An arginine stands at the edge of a largely hydrophobic, helical patch on the anti-sigma factor antagonist from Streptomyces. That patch is the target site for a 72-residue minibinder, which faces it with its third and fourth helices.

Target sequence: MNDIPREDRPNHLSVQPRVVDGVLVVTVEGEIDHDVKDLLNQALLSDDGAPPPRIVADLSGVTFMDSSGINVFVTTHRRVSGAQGWLRIAGAQESVVRLLQLVGIDEIIPCHRTVEEALNA

Starting binder: MIDKILKATEEFIKENPNYRGVLKEIKSEIEKVKAMNLDEKESLEEVLYVMADYEGPGHDLGFMIFIKVNQQ

Predicted structure:
């Protein structure tokens, strides 16, 4: 049995990393808050690839996000930009888009309507 | 925009005596960013990086300052 039990897994966030043509696509579902910050960080650090790191955060399933999510995406952006890579956000719902705009994140992290658009940007 | 953030931080220091220490640290770091004479986008990035380096109450306070400025 190759599955490891998720004894510490928060039950209000699901993350699914996958690689599409050398790009790490992290599909996120649920609520992003302090309790799930480490889970989200771990998924965005899923390094299966060649440098530079290229990441799409698919937020289409995210129904809520607070300052913990802002921190995660800002620190990820700093890391990948320093390694000549990029981070793009895809599919953010209206409430999340409003938060990103309120903080000004959309000025530094490109936001796209779909994962396909983020991949082809 | 960075001058607005500095002004808001100074107001937060007056309004939040229990967090004066961390708020003064945040103000000092933002002043360093201002001294870099960056364009507006680069200044935003550096200020967001300053806020991201704080944990717990410091992070929340930095975030609240940012929201206050951007809602004006």
């Amino acid at each position: 049995m190759n599955d490891i039990p998720r004894e510490d897994r928060p039950n209000h966030l699901s993350v699914q990393p996958r690689v599409v043509d050398g790009v790490l696509v992290v599909t996120v579902e649920g609520e992003i808050d302090h309790d799930v910050k480490d889970l989200l960080n771990q998924a965005l650090l899923s390094d299966d690839g060649a440098p530079p790191p290229r990441i799409v955060a698919d937020l289409s399933g995210v129904t809520f996000m607070d300052s913990s999510g802002i921190n995660v995406f800002v620190t990820t952006h700093r890391r990948v930009s320093g390694a000549q890579g990029w981070l793009r956000i895809a599919g953010a719902q209206e409430s999340v888009v409003r938060l990103l705009q309120l903080v000004g994140i959309d000025e530094i992290i490109p936001c796209h309507r779909t994962v396909e658009e983020a991949l082809n940007a | 925009m960075i001058d607005k953030i500095l002004k808001a931080t100074e107001e937060f220091i007056k309004e939040n005596p229990n967090y004066r220490g961390v708020l003064k640290e945040i103000k000092s770091e933002i002043e360093k960013v201002k001294a870099m004479n960056l364009d507006e986008k680069e200044s935003l990035e550096e200020v967001l990086y300053v806020m991201a380096d704080y944990e717990g109450p410091g992070h929340d306070l930095g975030f609240m300052i940012f929201i206050k400025v951007n809602q004006q």

All structures here are computed, and every outcome is a prediction drawn from the modelled interface rather than a measurement. Each step makes substitutions in the parent, the best binder so far, and is compared with it.

## Step 1: Y54M

Binder Y54 sits in a loop and makes no steady contact with the target. Predicted affinity holds level, and the parent stays. Methionine finds no partner either, which probably explains the indifference.

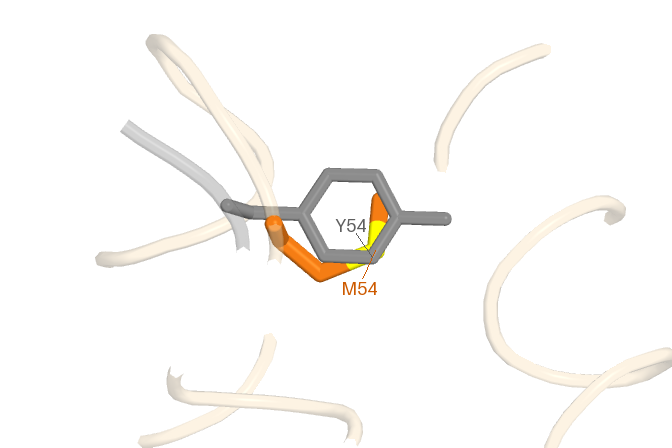
Y54M, with the old side chain gray and the new one orange; target residues, blue in other close-ups, are too distant to draw. Dashes in these pictures mark polar contacts in a single prediction; some don't hold up in repeat predictions, and the text doesn't count them.

## Step 2: Y49L/F63N/Q71Y

On helix 3, Y49 lies against target V74, H77 and R78 and hydrogen-bonds to the histidine. On helix 4, F63 touches target I70 and V103, and Q71 touches target L102. Predicted affinity falls sharply, and the variant cannot be placed reliably. Losing two aromatic contacts may be responsible, but the three effects cannot be separated.

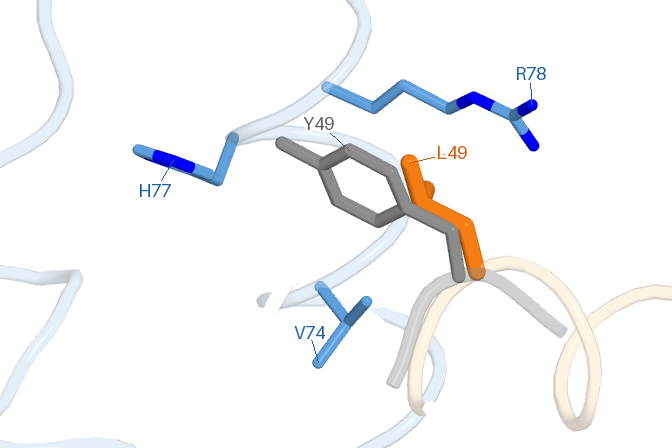
Y49L, overlaid on the parent's pose, with target V74, H77 and R78.

## Step 3: L44V/Y49Q/F66S

Along with Y49, this step replaces helix 3's L44, which meets target G104, E107 and I108, and helix 4's F66, which meets target V103. The variant is predicted to bind far worse, and its position is uncertain. All three side chains shrink, plausibly removing too much nonpolar surface together.

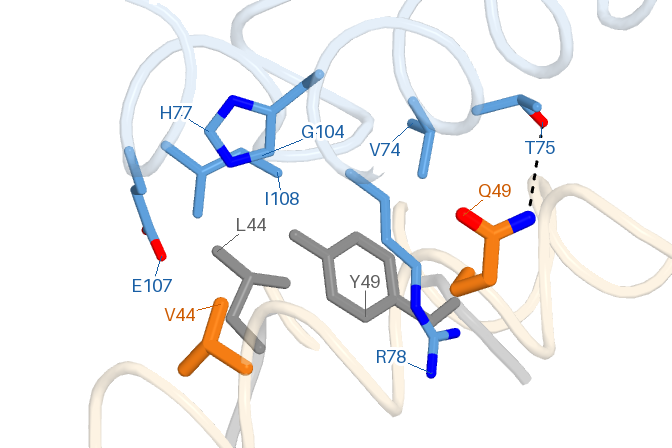
Y49Q and L44V, with target V74, H77, R78, G104, E107 and I108.

## Step 4: F66D/I67V/N70D

Along helix 4, F66 touches target V103, while I67 and N70 touch target L102. Binder N70 also hydrogen-bonds to the backbone of both target residues. Predicted affinity falls, with no dependable bound structure. Two carboxylates would be costly to bury against this nonpolar surface, though neither is tested alone.

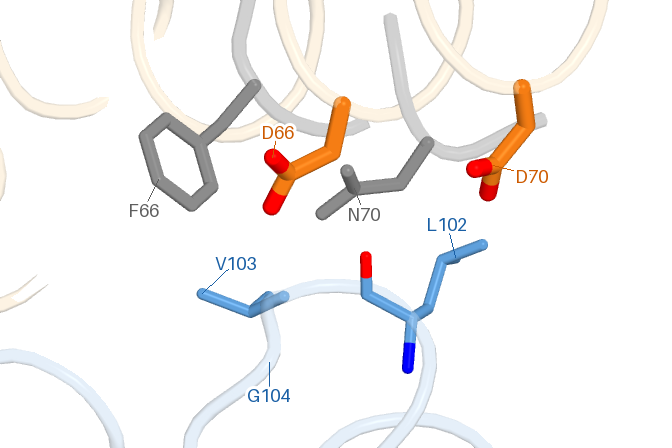
N70D and F66D, overlaid on the parent's pose, with target L102, V103 and G104.

## Step 5: E55R

Binder loop residue E55 forms a salt bridge with target K37. Reversing its charge leaves predicted affinity about the same, so the parent is kept. Arginine has no steady partner, and several helix 4 contacts rearrange. The bridge may be worth little, as is common for exposed ion pairs.

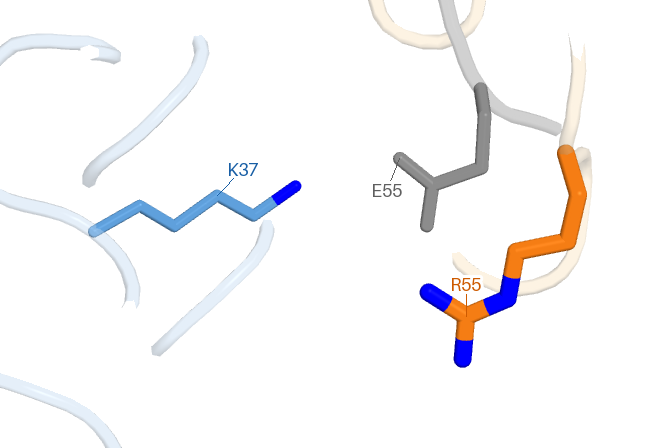
E55R with target K37.

## Step 6: L48K

L48, on helix 3, nestles among target V74, I105 and I108. With lysine there, predicted affinity falls steeply. No reliable pose emerges, but the likely cause is a charge forced among hydrophobic side chains that cannot replace the water it sheds.

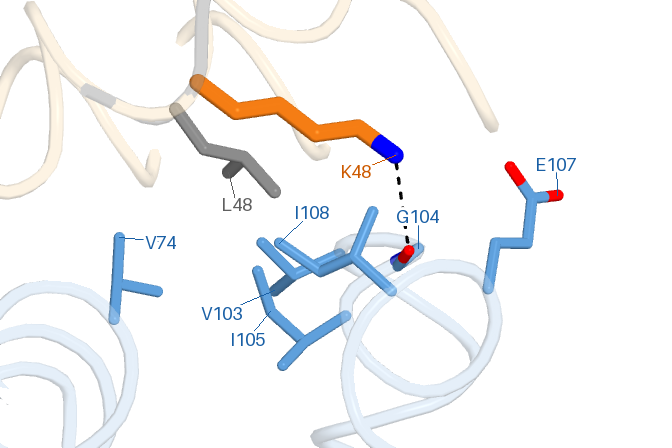
L48K with target residues including V74, I105 and I108.

## Step 7: E45L

Helix 3's E45 hydrogen-bonds to target H77 and touches target I108. The variant is predicted to bind about as well as the parent and is not kept. Leucine rests against both residues, while binder Y49 loses its packing against that histidine. New nonpolar contact may offset what is lost.

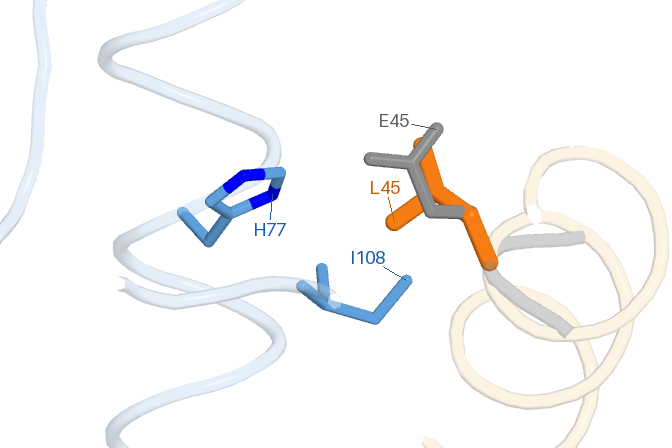
E45L with target H77 and I108.

## Step 8: I67L

Binder I67 leans on target L102. Swapping it for its isomer makes little difference to predicted affinity, and the parent stands. Leucine reaches the same residue, suggesting that the exact branching is unimportant.

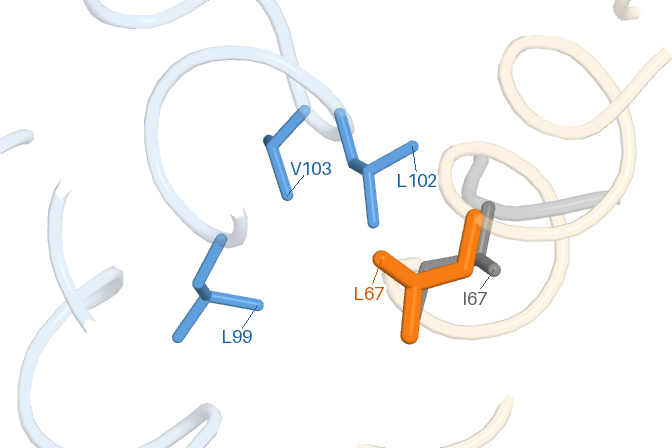
I67L with target L99, L102 and V103.

## Step 9: I67V

The same isoleucine, beside target L102, now loses a carbon. Predicted affinity is essentially unchanged, and isoleucine stays. Valine keeps the contact, which points toward the aspartates as the trouble in step 4.

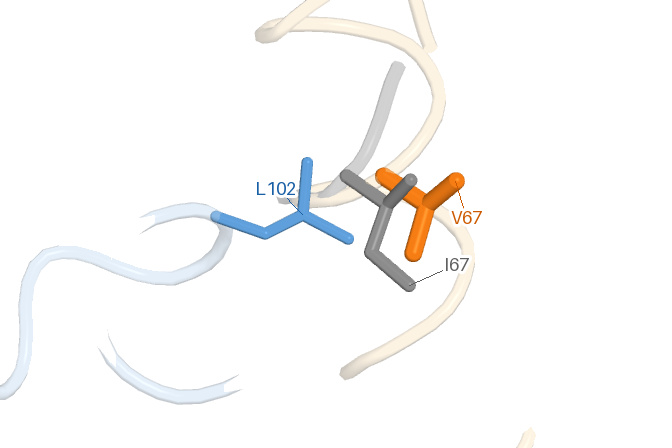
I67V with target L102.

## Step 10: F63V

The ring of binder F63 lies against target I70 and V103. Predicted affinity rises sharply with valine, and this variant becomes the parent. V63 touches target S67 instead, and binder N70 loses its hydrogen bond to the backbone of target V103. These contacts do not explain the gain; perhaps a compact nonpolar group lets helix 4 settle more comfortably.

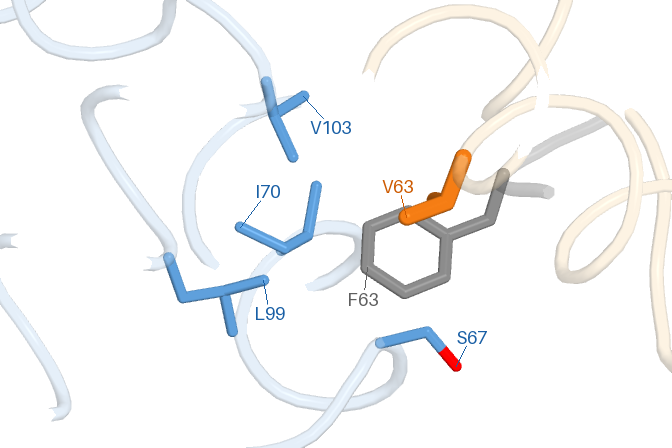
F63V with target S67, I70, L99 and V103.

## Step 11: F66M

One turn along helix 4, F66 contacts target V103. The variant is predicted to bind far better, so F66M is carried forward with F63V. Methionine keeps that contact, and binder L44 gains one with target G104. A flexible hydrophobic chain may follow this surface better than a rigid ring.

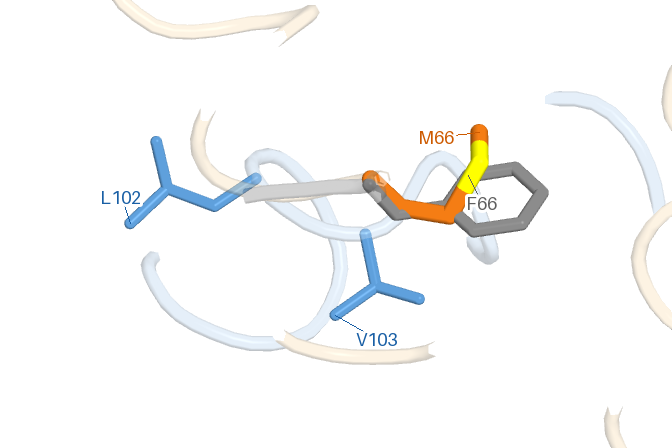
F66M with target L102 and V103.

## Step 12: V69A

V69 lies on helix 4 without a steady target partner. Predicted affinity hardly moves, and the parent is retained. Although binder V63 picks up target I70, alanine itself stays out of the interface, probably why the change matters little.

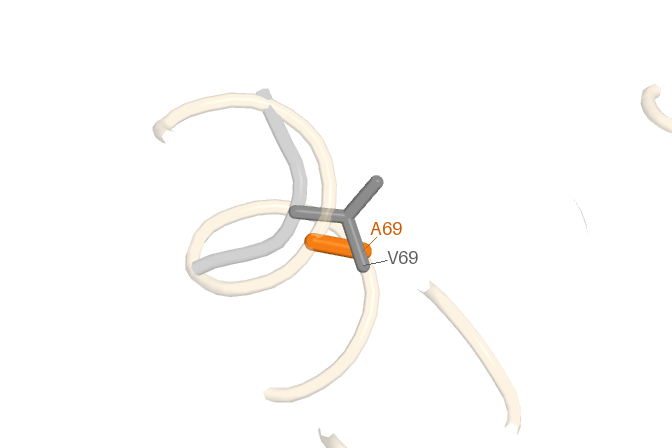
V69A, with no target residue near enough to draw.

## Step 13: I67M

In this parent, binder I67 touches target L102 and V103. Methionine gives about the same predicted affinity and is not adopted. It contacts only target L102, which appears sufficient for an aliphatic side chain here.

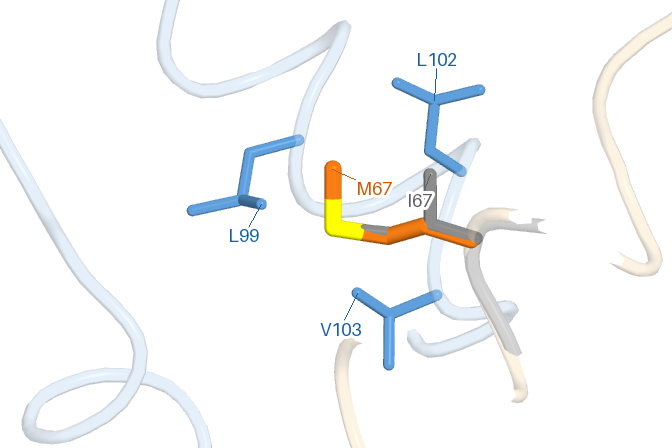
I67M with target L99, L102 and V103.

## Step 14: I67Y

An aromatic ring replaces the isoleucine next to target L102 and V103. Predicted affinity falls. Tyrosine touches only the leucine, and binder L48 loses contact with target I105. Since methionine also gives up target V103 without penalty, the likelier problem is a bulky ring shifting the binder.

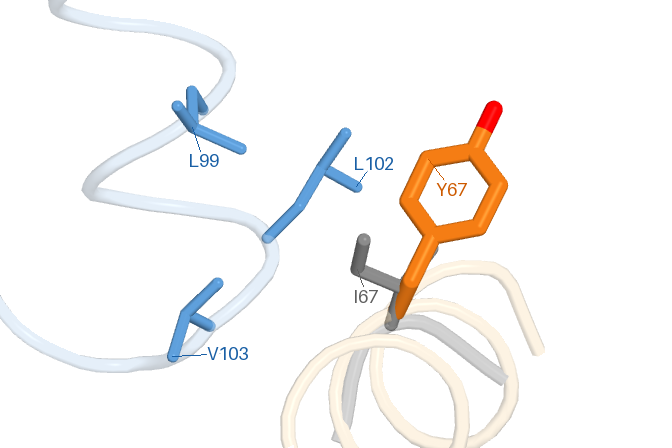
I67Y with target L99, L102 and V103.

## Step 15: Y49Q

Binder Y49 spans target V74, H77 and R78, with hydrogen bonds to the last two, one involving backbone. The glutamine variant is predicted to bind worse. It retains only packing against target R78, suggesting that the ring's breadth is what covers this stretch of helix.

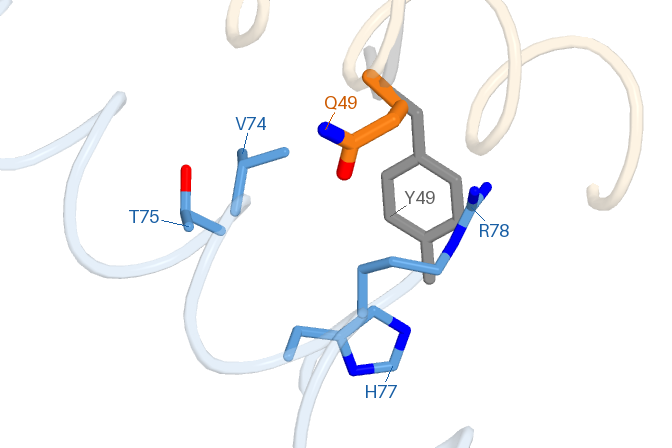
Y49Q with target V74, T75, H77 and R78.

## Step 16: K41F/V50D/I67M

On helix 3, K41 touches target I108 and V50 has no steady target contact; helix 4's I67 meets target L102 and V103. Predicted affinity falls a long way, leaving no trustworthy pose. I67M alone is tolerated, so suspicion rests on the other two. Aspartate might destabilize the binder's helix, or phenylalanine might fit poorly.

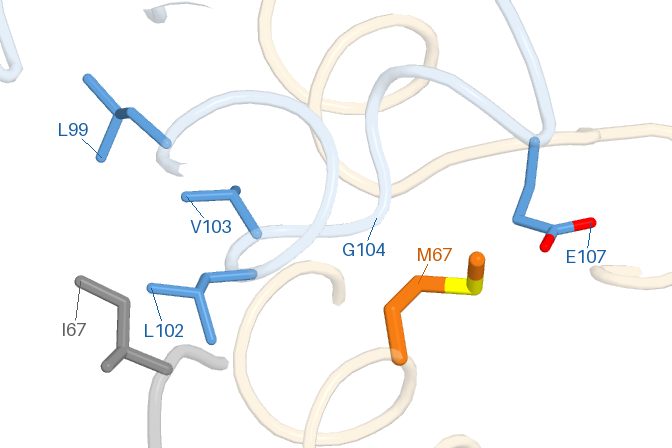
I67M, overlaid on the parent's pose, with target residues including L99, L102 and V103.

## Step 17: I30V/H59L/V69A

Helix 4's H59 rests against target S67 and N71, whereas binder I30, on helix 2, and V69 have no steady target contact. Predicted affinity rises, and all three substitutions enter the parent. L59 keeps the histidine's partners, and binder V63 gains target I70. Leucine may be cheaper to bury than histidine. However, while V69A alone is neutral, nothing separates H59L from I30V.

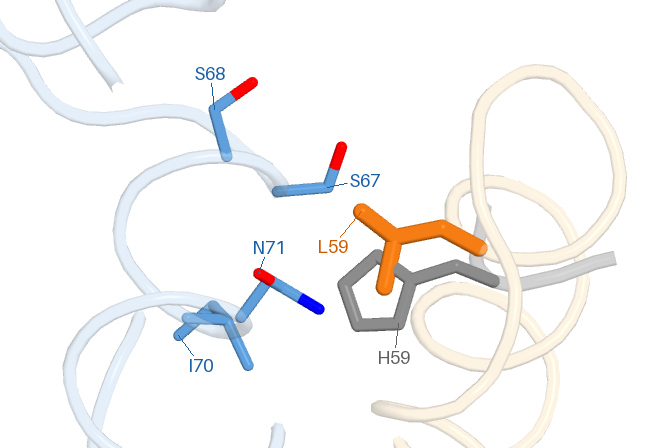
H59L with target S67, S68, I70 and N71.

## Step 18: K41H/D53E/Y54T

Binder K41 touches target I108, D53 on helix 3 forms a salt bridge with target R78, and Y54 just grazes target N71. This combination is predicted to bind worse. H41 hydrogen-bonds to the backbone of target E107, E53 keeps the bridge, and T54 has no steady contact. Binder L44, E45 and L48 each lose packing, so helix 3 may sit less snugly, though no single substitution can be blamed.

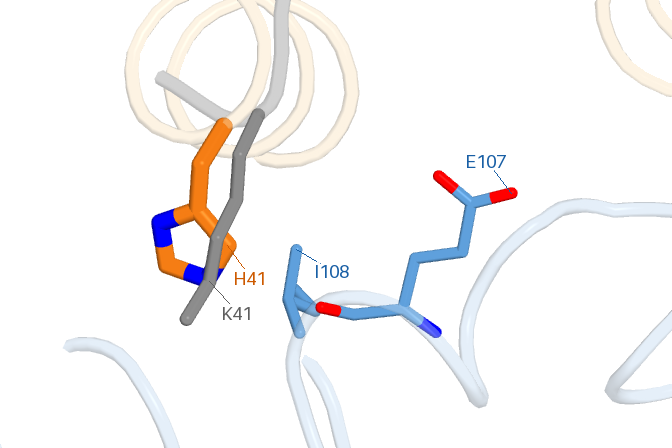
K41H with target E107 and I108.

## Step 19: Y49E

Glutamate replaces the tyrosine covering target V74, H77 and R78. Predicted affinity falls. E49 touches only the arginine, without a salt bridge, and binder E45 loses its packing against target H77. A complementary charge apparently cannot make up for the ring.

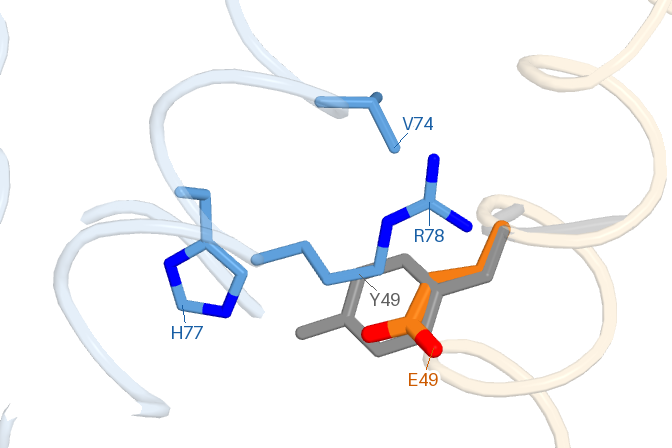
Y49E with target V74, H77 and R78.

## What the target wants

The best design is the parent from step 17. It carries I30V/H59L/F63V/F66M/V69A and is predicted to bind far better than the start, with a confidently modelled interface.

Final binder: MIDKILKATEEFIKENPNYRGVLKEIKSEVEKVKAMNLDEKESLEEVLYVMADYEGPGLDLGVMIMIKANQQ

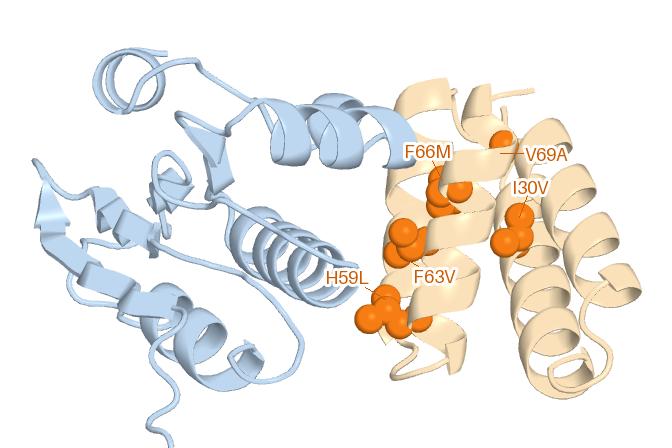
The final complex, with the target pale blue, the binder pale orange and side chains that differ from the start as orange spheres.

On binder helix 3, the predictions favor leucine at 48, among target V74, I105 and I108, and tyrosine at 49, across target V74, H77 and R78. Binder L44 extends the packing and D53 pairs with target R78, although neither is varied alone.

On helix 4, they favor nonaromatic hydrophobic side chains: compact valine at 63, flexible methionine at 66 and an aliphatic residue at 67. Leucine at 59 is supported only as part of a combination. Binder D60 and N70 add hydrogen bonds to target S67 and the backbone of target L102, respectively. Binder positions 45, 54, 55 and 69 tolerate the single substitutions tried.

The predictions argue against lysine at binder position 48, glutamine or glutamate at 49, and aromatic bulk at 63, 66 or 67. Less directly, they also disfavor polar or acidic replacements facing the target's hydrophobic I70, L102 and V103.